The target was a putative heme oxygenase from Sphingomonas.

Target sequence: MLLNDPPRSIVAALRSATGGDHDRVDTAYGGFDLAAPDSYRTFLHAHARALPAAEDALVAVPGLPRFRPRTPLLAADLAALGETMPPPLPFTLPAGDAAAWGALYVVEGSRLGGIMLARSVPDGQPTAYLGARHLSGEWRELLGALDNAATLAGSDVWIDEAITGARATFDLYRRAAAAR

Starting antibody Fv, with the heavy chain (HC) and light chain (LC) each numbered sequentially: VH: QVQLVESGGGVVRPGRSLRLSCAASGFTLSNYAMNWVRQAPGKGLEWVAYISHKGNRKYYRDSVKGRFTISRDDSKNTLYLQMNSLRTEDTAVYYCAREPSGEEDEGDNFDAMEVWGLGTTVTVSS VL: DIVMTQSPLSLSVTPGEPASISCRSSQSHGLMFFGAGPDWYLQKPGHSPQLLIYLVSTRFSGVPDRFSGSGSGTEYTLKISRVEAEDVGVYYCMQEQYDSDTFGQGTKLEIK

Co-folded model of the target and the binder:
Amino acid sequence: MLLNDPPRSIVAALRSATGGDHDRVDTAYGGFDLAAPDSYRTFLHAHARALPAAEDALVAVPGLPRFRPRTPLLAADLAALGETMPPPLPFTLPAGDAAAWGALYVVEGSRLGGIMLARSVPDGQPTAYLGARHLSGEWRELLGALDNAATLAGSDVWIDEAITGARATFDLYRRAAAAR
Amino acid sequence: QVQLVESGGGVVRPGRSLRLSCAASGFTLSNYAMNWVRQAPGKGLEWVAYISHKGNRKYYRDSVKGRFTISRDDSKNTLYLQMNSLRTEDTAVYYCAREPSGEEDEGDNFDAMEVWGLGTTVTVSS
Amino acid sequence: DIVMTQSPLSLSVTPGEPASISCRSSQSHGLMFFGAGPDWYLQKPGHSPQLLIYLVSTRFSGVPDRFSGSGSGTEYTLKISRVEAEDVGVYYCMQEQYDSDTFGQGTKLEIK
């Protein structure tokens, strides 16, 4: 008897389960005009309420892949604009080992849009945060590691925990934009 | 000059095997992730397989998974596609394509296929 | 899995006139994944494909500025401001994913 059924991709499961959460974040952030300096500053403040909270929660988790935090880059851009970092929103990872993997998926996925958004920012404005792209292959390696972790766990519970972590992280970004 | 040249195509019956080669010249293959893309007669482009520049990650479209194997021999500057259990649906022109360098190029977080080979034709017919 | 749907599948353009090709993704890229949106390729008759636009709107080296890309969310557009005879061929959008890439069906551009 040959079992030839490939495992379901955790990445496909995350993408499918979080599409609505992603759309709500897009709606919340879609009103910023990055070409207007006041709107760009407000945009960076919204990110500053979310990203540091997520990154702080993630650096405390043993067993995650290494990632390169962007909190210092965001702080540097705000300082260049004469601003200080606002207090981040409260954030606690949901229960379960996989929740951090789901949160990391969202945090690192946010780099992918940064390069395109930076094009809307006028020359002379600080863009260290938005310009912090992945190194070559870094995103694909992260998603591969996520697939390996899901396979090793061999459990729908692990997948559900990762989805819950991802959803909590999208909700953090959505709330950060609403706080203004 | 930067060039990719495919070879190894031919006419075979269903169930047979072929091995495609993609010879790179004008650049060092080991610095680049590589792809195979195919095009059935009168049809559009269809991505087939990917291999990372280190060779440690490989991805395949679902319809070829388990039948096709992408590989690289950086000492020969050559990319390969081993195609087993060929089906009539695999009939296509096969292109190899190079992604941007991952090492020192500022555009490295995009995976667009910037250099394409000439193509080699595979025909699977009974 | 992401599906890329192009429209129109064929168009015929008088030289010097503009052309517009749309590409719709089955999933939104959004702000979180904006910038990982589609690349655009041209396959001229009898030739291999060539990259035109990557990351939605960045022209590849050597591509004339009459080509432009735009879009967000699920809807993306390639525009040619003034079509020339050398622009004949089939245009493809392509979405990158970590474990696969997905092409649209192609749009054939012809000269009237």
């Amino acid at each position: 008897m040959l079992l030839n059924d490939p495992p379901r991709s955790i990445v496909a499961a995350l993408r499918s389960a979080t599409g609505g959460d992603h759309d709500r974040v897009d709606t919340a952030y879609g009103g910023f005009d990055l070409a207007a300096p006041d709107s760009y500053r407000t945009f960076l403040h919204a990110h500053a309420r979310a990203l540091p909270a997520a990154e702080d929660a993630l650096v405390a988790v043993p067993g995650l892949p290494r990632f390169r935090p962007r909190t210092p880059l965001l702080a540097a851009d705000l300082a260049a604009l004469g601003e200080t970092m606002p207090p981040p929103l409260p954030f606690t990872l949901p229960a379960g080992d996989a929740a951090a993997w789901g949160a990391l998926y969202v945090v690192e996925g946010s780099r992918l849009g940064g390069i395109m958004l930076a094009r809307s920012v006028p020359d002379g404005q600080p863009t260290a945060y938005l310009g912090a792209r992945h190194l070559s292959g870094e995103w694909r390696e992260l998603l591969g590691a996520l697939d390996n972790a899901a396979t090793l766990a061999g459990s729908d519970v692990w997948i559900d925990e990762a989805i819950t972590g991802a959803r909590a992280t999208f909700d953090l970004y959505r709330r950060a934009a609403a706080a203004r | 000059q930067v060039q990719l040249v495919e070879s190894g195509g031919g006419v075979v019956r269903p169930g047979r095997s072929l091995r495609l080669s993609c010879a790179a010249s004008g650049f060092t293959l080991s610095n680049y992730a590589m792809n195979w893309v195919r095009q059935a007669p009168g049809k559009g482009l269809e991505w087939v397989a990917y291999i990372s520049h280190k060779g440690n990650r490989k991805y395949y479209r679902d319809s070829v998974k388990g039948r096709f194997t992408i590989s690289r021999d950086d000492s020969k500057n050559t990319l390969y596609l081993q195609m087993n259990s060929l089906r009539t649906e695999d009939t296509a022109v096969y292109y190899c394509a190079r992604e941007p360098s991952g090492e020192e190029d500022e555009g490295d977080n995009f995976d667009a296929m910037e250099v394409w080979g000439l193509g080699t034709t595979v025909t699977v017919s009974s | 899995d992401i599906v890329m749907t192009q429209s129109p599948l064929s168009l015929s353009v008088t030289p010097g006139e503009p052309a517009s090709i749309s590409c719709r993704s089955s999933q939104s890229h959004g702000l979180m994944f904006f910038g990982a949106g589609p690349d655009w390729y041209l396959q001229k008759p009898g030739h291999s494909p060539q990259l035109l636009i990557y990351l939605v709107s960045t022209r590849f080296s050597g591509v004339p500025d009459r080509f432009s890309g735009s879009g967000s969310g699920t809807e993306y557009t390639l525009k040619i401001s003034r079509v020339e005879a050398e622009d004949v061929g089939v245009y493809y959008c392509m979405q990158e994913q970590y474990d696969s890439d997905t092409f649209g069906q192609g749009t054939k551009l012809e000269i009237k």

All structures and outcomes here were computed predictions, and none was checked by experiment.

Round 1 combined LC Thr58 to Tyr, LC Tyr98 to Val and LC Asp101 to Glu, which together likely disfavored complex formation relative to the starting design. Originally, LC Thr58 hydrogen-bonded to target Arg119, LC Tyr98 rested against target Val11, and LC Asp101 formed a salt bridge with target Arg140. The variant could not be placed reliably on the target, so its contacts offered no explanation, and the starting design was retained.

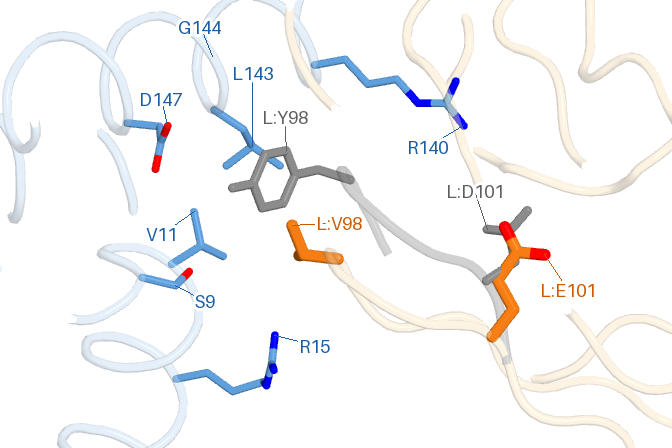
LC Tyr98 to Val and LC Asp101 to Glu near target Val11, Arg15 and Arg140, with old side chains in gray, new ones in orange and target residues in blue. These views use one predicted model apiece and draw its polar contacts as dashes; the text follows the consensus of the predictions, so the two can differ.

Round 2 changed LC Tyr98 to His, and by the model's reckoning this variant was a stronger binder than the starting design. This CDR-L3 residue left target Val11 to lie against target Trp139 and form a backbone hydrogen bond with target Arg140. The smaller ring may have fitted better beside that helix. Elsewhere, LC Ser28 gained a hydrogen bond to target Asp23, while LC Asp101 lost its salt bridge. The substitution was carried forward.

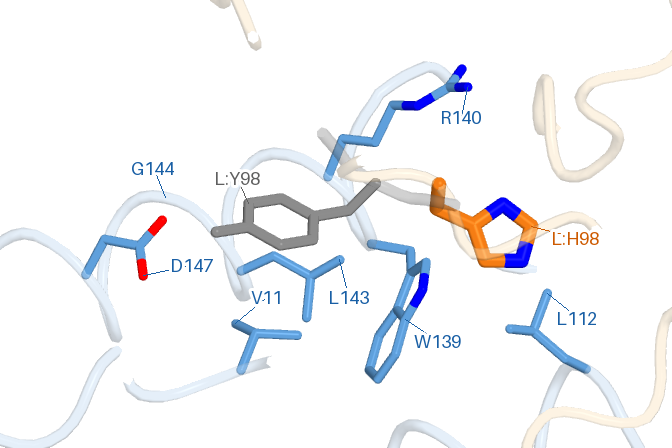
LC Tyr98 to His beside target Val11, Trp139 and Arg140.

In round 3, with HC Arg57 to Tyr and LC Leu31 to Lys, interaction with the target was predicted to be favored over the best design so far. In CDR-H2, HC Arg57 had formed a salt bridge with target Glu141 and touched target Gly144, and the tyrosine packed against both. LC Lys31 kept the leucine's backbone hydrogen bond to target Asp26 and its contact with target Leu117. An aromatic ring may have covered the helix surface at the glycine better, although this round did not separate the substitutions. Both were kept.

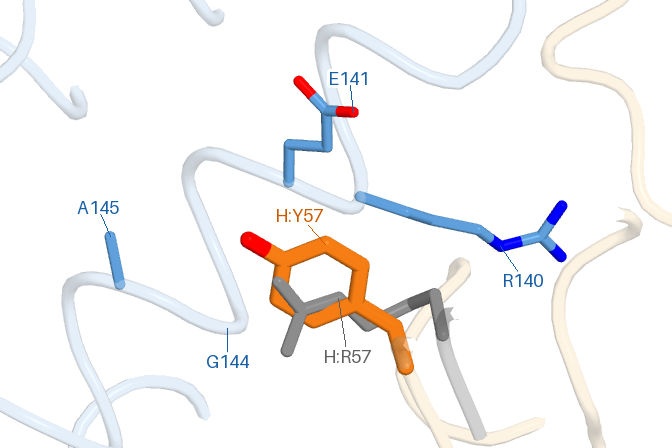
HC Arg57 to Tyr beside target Glu141 and Gly144.

Round 4 brought LC Lys31 to His, LC Phe34 to Asp and LC His98 to Asp, and the predicted binding outcome against the best design so far was a gain. In CDR-L1, LC Phe34 had nestled among target Tyr105, Gly109, Trp139 and Phe170. The aspartate instead hydrogen-bonded to target His22 and moved its backbone hydrogen bond from target Gly109 to Gly113, despite lying near the like charge of target Asp26. LC His31 rested on Asp26, while LC Asp98 added a hydrogen bond to target Trp139 and contact with target Leu143.

The binder also shifted on the target, and HC Ser52 and HC His53 gained hydrogen bonds to target Glu141. The benefit may have come from this new seating rather than any single contact. All three substitutions were carried forward.

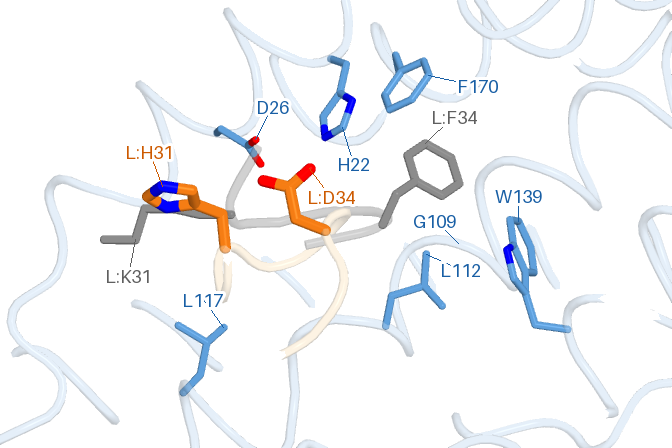
LC Phe34 to Asp and LC Lys31 to His among target His22, Asp26, Gly109, Trp139 and Phe170.

Round 5 paired LC Gly30 to Asn with LC Asp34 to Lys, and the modelled effect on binding was a reduction from the best design so far. LC position 30 only grazed the target with either residue. LC Lys34 kept the backbone bond to target Gly113 but merely touched target His22. A positive charge near target Asp26 might have seemed attractive, yet no salt bridge appeared, and losing the His22 hydrogen bond may have mattered more. Neither substitution was kept.

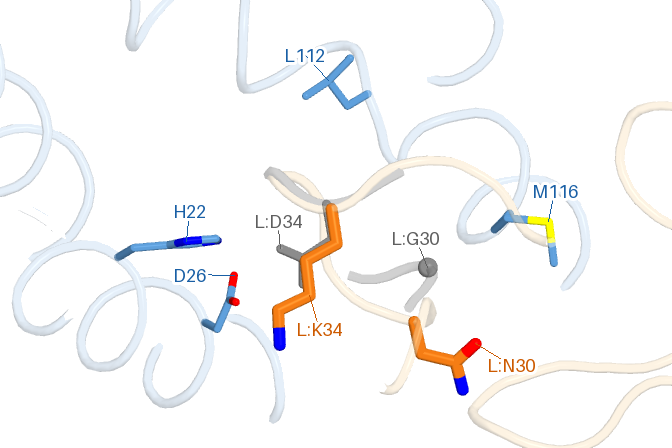
LC Asp34 to Lys and LC Gly30 to Asn near target His22, Asp26 and Met116.

In round 6, HC Tyr50 to Val likely disfavored complex formation by a wide margin. Both residues contacted target Arg140, but HC His53 and LC Gln97 lost their backbone hydrogen bonds to target Glu141 and Arg140, respectively. New salt bridges from HC Glu99 and HC Asp111 to Arg140 did not compensate. The large ring probably supported the arginine and the surrounding loops in a way valine could not, and tyrosine stayed.

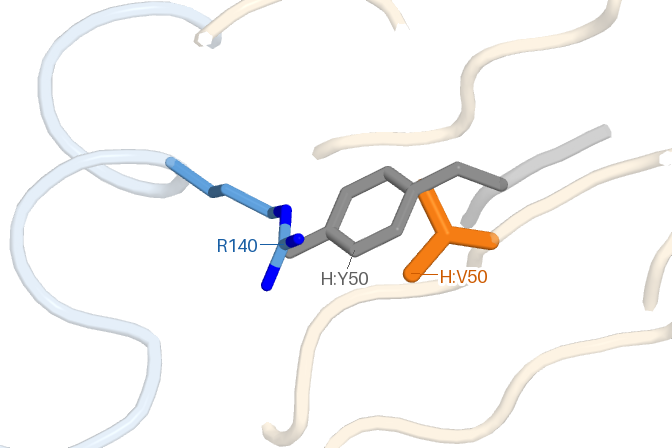
HC Tyr50 to Val beside target Arg140.

Round 7 introduced HC Tyr57 to Val, LC Asp34 to Tyr and LC Ser100 to Arg, which the model reckoned a weaker binder than the best design so far. HC Val57 lost the tyrosine's contacts with target Arg140 and Leu143. LC Tyr34 traded hydrogen bonds for packing against target His22, Tyr105 and Phe170, while LC Arg100 simply kept the backbone bond to target Arg140. HC His53 also let go of target Glu141. The cost could not be assigned to one substitution, and all were dropped.

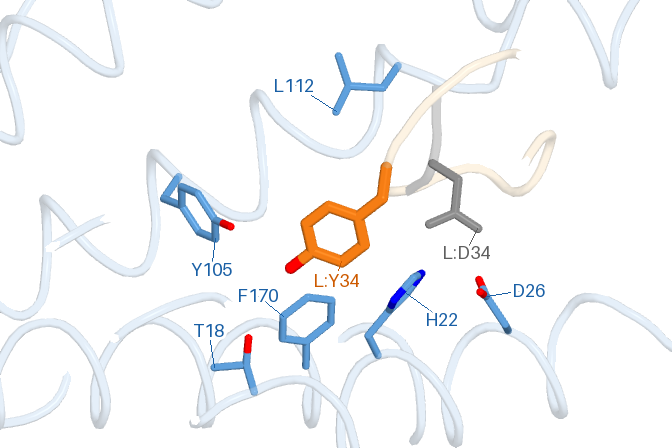
LC Asp34 to Tyr among target His22, Tyr105 and Phe170.

With LC Asp101 to Asn in round 8, interaction with the target was expected to be essentially unaffected. The salt bridge to target Arg140 became a neutral hydrogen bond, suggesting that a polar partner was enough here, even without a charge. The best design so far kept its aspartate.

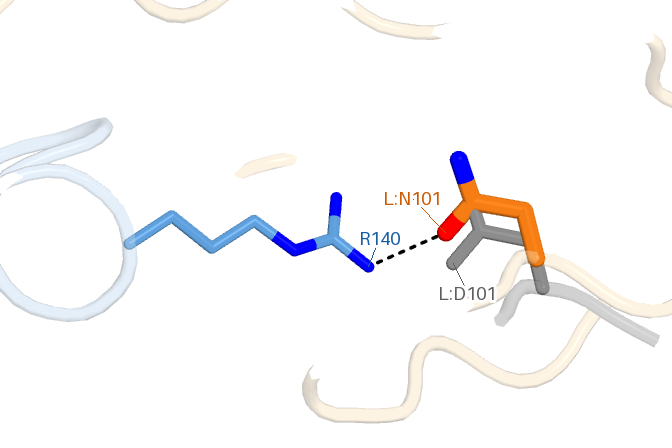
LC Asp101 to Asn beside target Arg140.

Round 9 reverted HC Tyr57 to Arg, and the computed binding outcome was a large loss against the best design so far. The tyrosine had lain across target Arg140, Leu143 and Gly144, whereas the arginine only brushed Gly144. Hydrogen bonds from HC Ser52, His53 and Lys54 to target Glu141 disappeared too. This single substitution isolated the value of the tyrosine, which probably helped seat CDR-H2 on the helix, and the reversion was discarded.

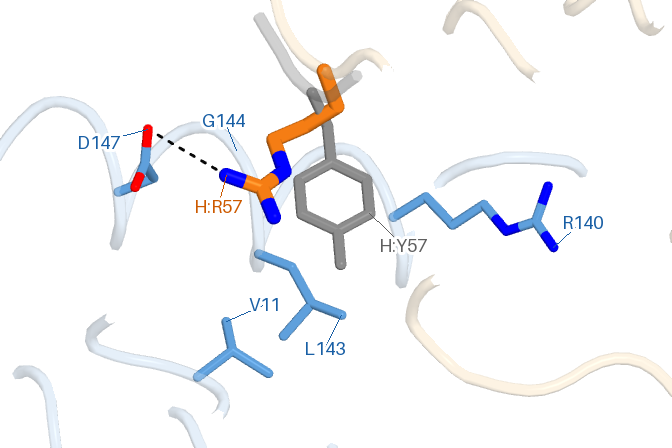
HC Tyr57 to Arg near target Arg140, Leu143 and Gly144.

Round 10 combined HC Tyr50 to Gln, HC Asn56 to His and HC Gly107 to Trp, and the predicted effect on binding was a large reduction. HC Gln50 added a hydrogen bond to target Arg140, but HC His56 made no lasting contact where the asparagine had bonded to target Glu141 and touched target Gly144. HC Trp107 hardly reached target Arg133 despite its bulk. With HC His53 and Lys54 also losing bonds to Glu141, a loosened CDR-H2 was a plausible cause. None of these substitutions was kept.

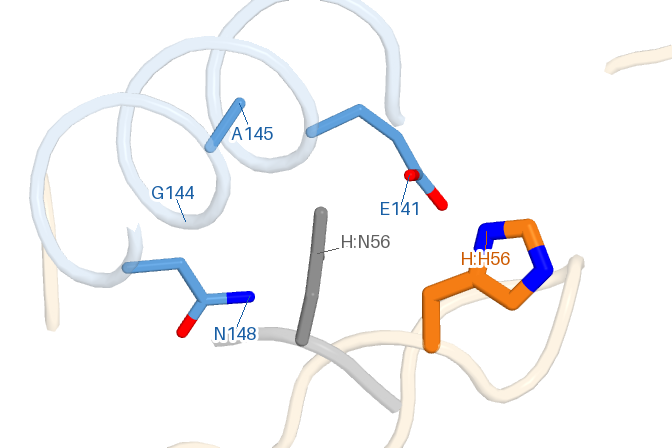
HC Asn56 to His near target Glu141, Gly144 and Asn148.

In round 11, LC Gln97 to Met with LC Asp101 to Leu likely disfavored complex formation strongly. The backbone hydrogen bond at LC position 97 moved from target Arg140 to Trp139, and LC Leu101 only skimmed Arg140 where there had been a salt bridge. Unlike the asparagine of round 8, leucine offered the arginine no polar partner, which may explain part of the loss. The pair was set aside.

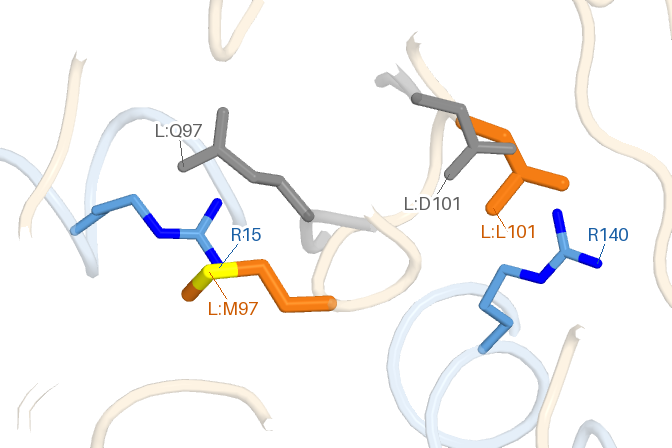
LC Gln97 to Met and LC Asp101 to Leu near target Arg15 and Arg140.

Round 12 tried LC Asp34 to Tyr alone, giving what the model judged a much weaker binder than the best design so far. The tyrosine kept the backbone bond to target Gly113 and found a hydrogen bond to target Asp23, but only leaned on target His22. Farther away, HC Ser52 and His53 lost bonds to target Glu141. This suggested that the short aspartate helped set the position of the whole Fv, and it was retained.

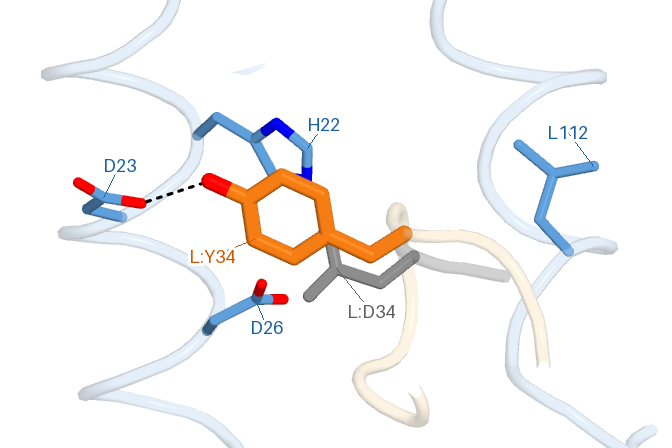
LC Asp34 to Tyr beside target His22, Asp23 and Asp26.

Under round 13's HC Gly107 to Phe, HC Asn109 to Glu and LC Gly30 to His, interaction with the target was predicted to be disfavored. In CDR-H3, HC Phe107 gained packing against target Arg133 and Leu135, but HC Glu109 lost the asparagine's backbone hydrogen bond to Arg133 and formed no salt bridge in return. LC His30 stayed at the fringe, near target Leu117. CDR-H2 again lost bonds to target Glu141, perhaps outweighing the added packing, and the variant was dropped.

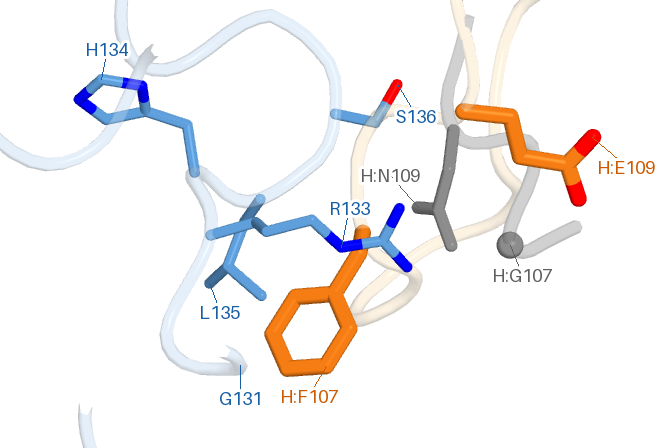
HC Asn109 to Glu and HC Gly107 to Phe near target Arg133 and Leu135, with the old binder overlaid on the new pose.

Round 14 made two reversions, HC Tyr57 to Arg and LC Asp34 to Phe, and the expected binding outcome was a large loss compared with the best design so far. HC Arg57 formed a salt bridge with target Asp147, and LC Phe34 returned to the pocket lined by target Tyr105, Gly109, Trp139 and Phe170. Both looked reasonable locally, but the binder shifted, and HC Ser52 and His53 lost bonds to target Glu141. The local gains apparently did not repay that rearrangement, and neither reversion was kept.

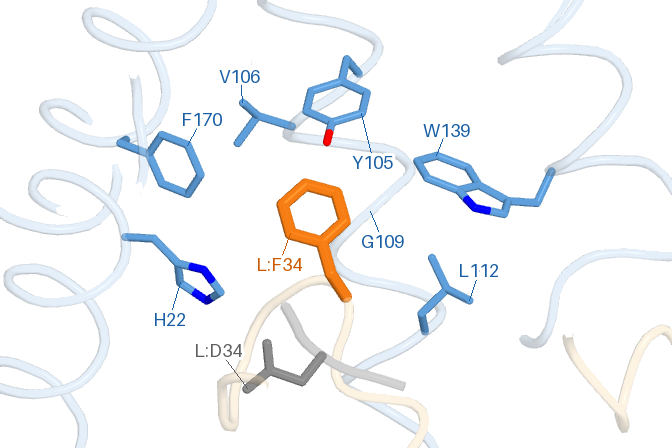
LC Asp34 to Phe among target Tyr105, Gly109, Trp139 and Phe170.

In round 15, the modelled effect of LC His31 to Arg on binding was about neutral. The arginine kept the contact with target Asp26 and added salt bridges to target Asp23 and Asp26. The contacts did not explain the lack of benefit, though desolvating and ordering a long charged side chain can offset such pairing. Histidine stayed.

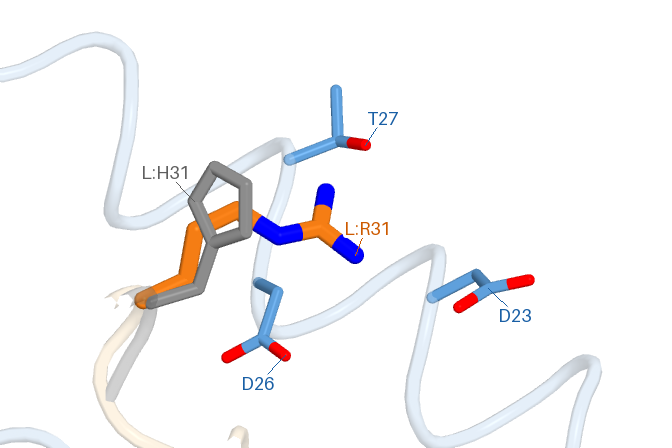
LC His31 to Arg beside target Asp23 and Asp26.

Round 16 paired HC Glu104 to Tyr with LC Phe33 to Ser, which likely disfavored complex formation severely. HC Glu104 had touched target Leu135, while LC Phe33 had filled a largely hydrophobic pocket formed by target His22, Val25, Val106, Gly109, Ser110, Phe170 and Tyr173. No dependable arrangement of the complex emerged for the variant. Serine's inability to fill that pocket seemed the likelier cause, although it was not tested alone. Both substitutions were rejected.

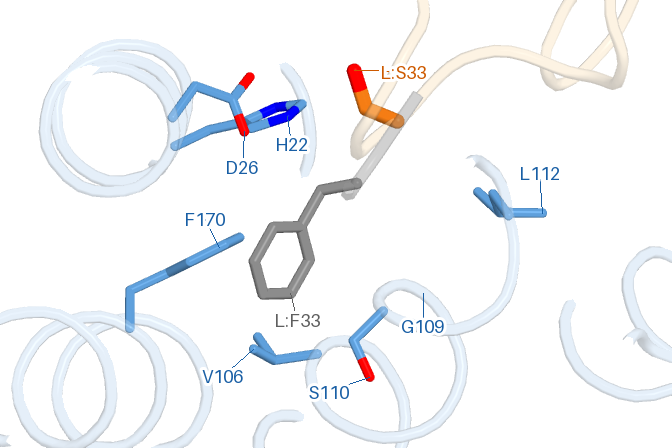
LC Phe33 to Ser near target His22, Val106 and Phe170, with the variant overlaid on the earlier design's pose.

Round 17 combined HC Asn109 to Lys, LC Met32 to Leu and LC Asp34 to Phe, and by the model's estimate the variant bound far more weakly than the best design so far. HC Lys109 touched target Arg133 without the earlier backbone hydrogen bond. LC Met32 had reached target His47, Ser110, Leu117, Tyr129 and Leu130 and bonded through its backbone to target Gly113, whereas the branched leucine met only target Tyr29 and His47. LC Phe34 re-entered its aromatic pocket, giving up the bonds to target His22 and Gly113. Any of these changes could have contributed, and none was kept.

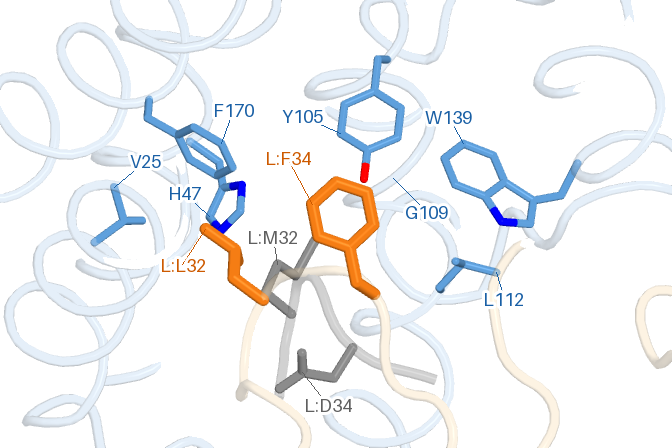
LC Met32 to Leu and LC Asp34 to Phe among target His47, Tyr105, Trp139 and Phe170.

The best design overall came from round 4 and was predicted to bind far better than the starting design. Its net substitutions were HC Arg57 to Tyr, LC Leu31 to His, LC Phe34 to Asp and LC Tyr98 to Asp.

Final sequence: VH: QVQLVESGGGVVRPGRSLRLSCAASGFTLSNYAMNWVRQAPGKGLEWVAYISHKGNYKYYRDSVKGRFTISRDDSKNTLYLQMNSLRTEDTAVYYCAREPSGEEDEGDNFDAMEVWGLGTTVTVSS VL: DIVMTQSPLSLSVTPGEPASISCRSSQSHGHMFDGAGPDWYLQKPGHSPQLLIYLVSTRFSGVPDRFSGSGSGTEYTLKISRVEAEDVGVYYCMQEQDDSDTFGQGTKLEIK

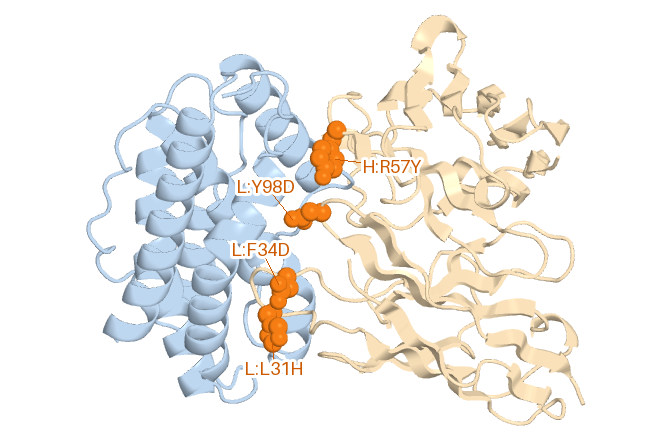
The whole final complex, with the target in pale blue, the binder in pale orange and side chains that differ from the start as orange spheres.

Taken together, the predictions favored a binder that held two regions of the target at once. On the helix running through target Trp139 to Gly144, they favored tyrosines at HC positions 50 and 57, each supported by a single substitution, with HC Ser52, His53, Lys54 and Asn56 hydrogen-bonding to target Glu141. From the other side, they favored a polar residue smaller than tyrosine at LC position 98, and aspartate or asparagine at LC position 101 to meet target Arg140.

Around target His22 and Gly113, the favored design used a flexible hydrophobic methionine at LC position 32, a pocket-filling phenylalanine at LC position 33 and a short hydrogen-bonding aspartate at LC position 34. The case for the first two rested on contacts and combined substitutions only. LC position 31 accepted histidine or arginine about equally.

The predictions argued against shrinking the interface aromatics, restoring arginine at HC position 57, or replacing LC Asp34 with tyrosine. Variants carrying phenylalanine or lysine there, or leucine at LC position 101, also fared poorly. An extra salt bridge or more packing was not enough for a predicted gain, particularly when CDR-H2 lost its hydrogen bonds to target Glu141.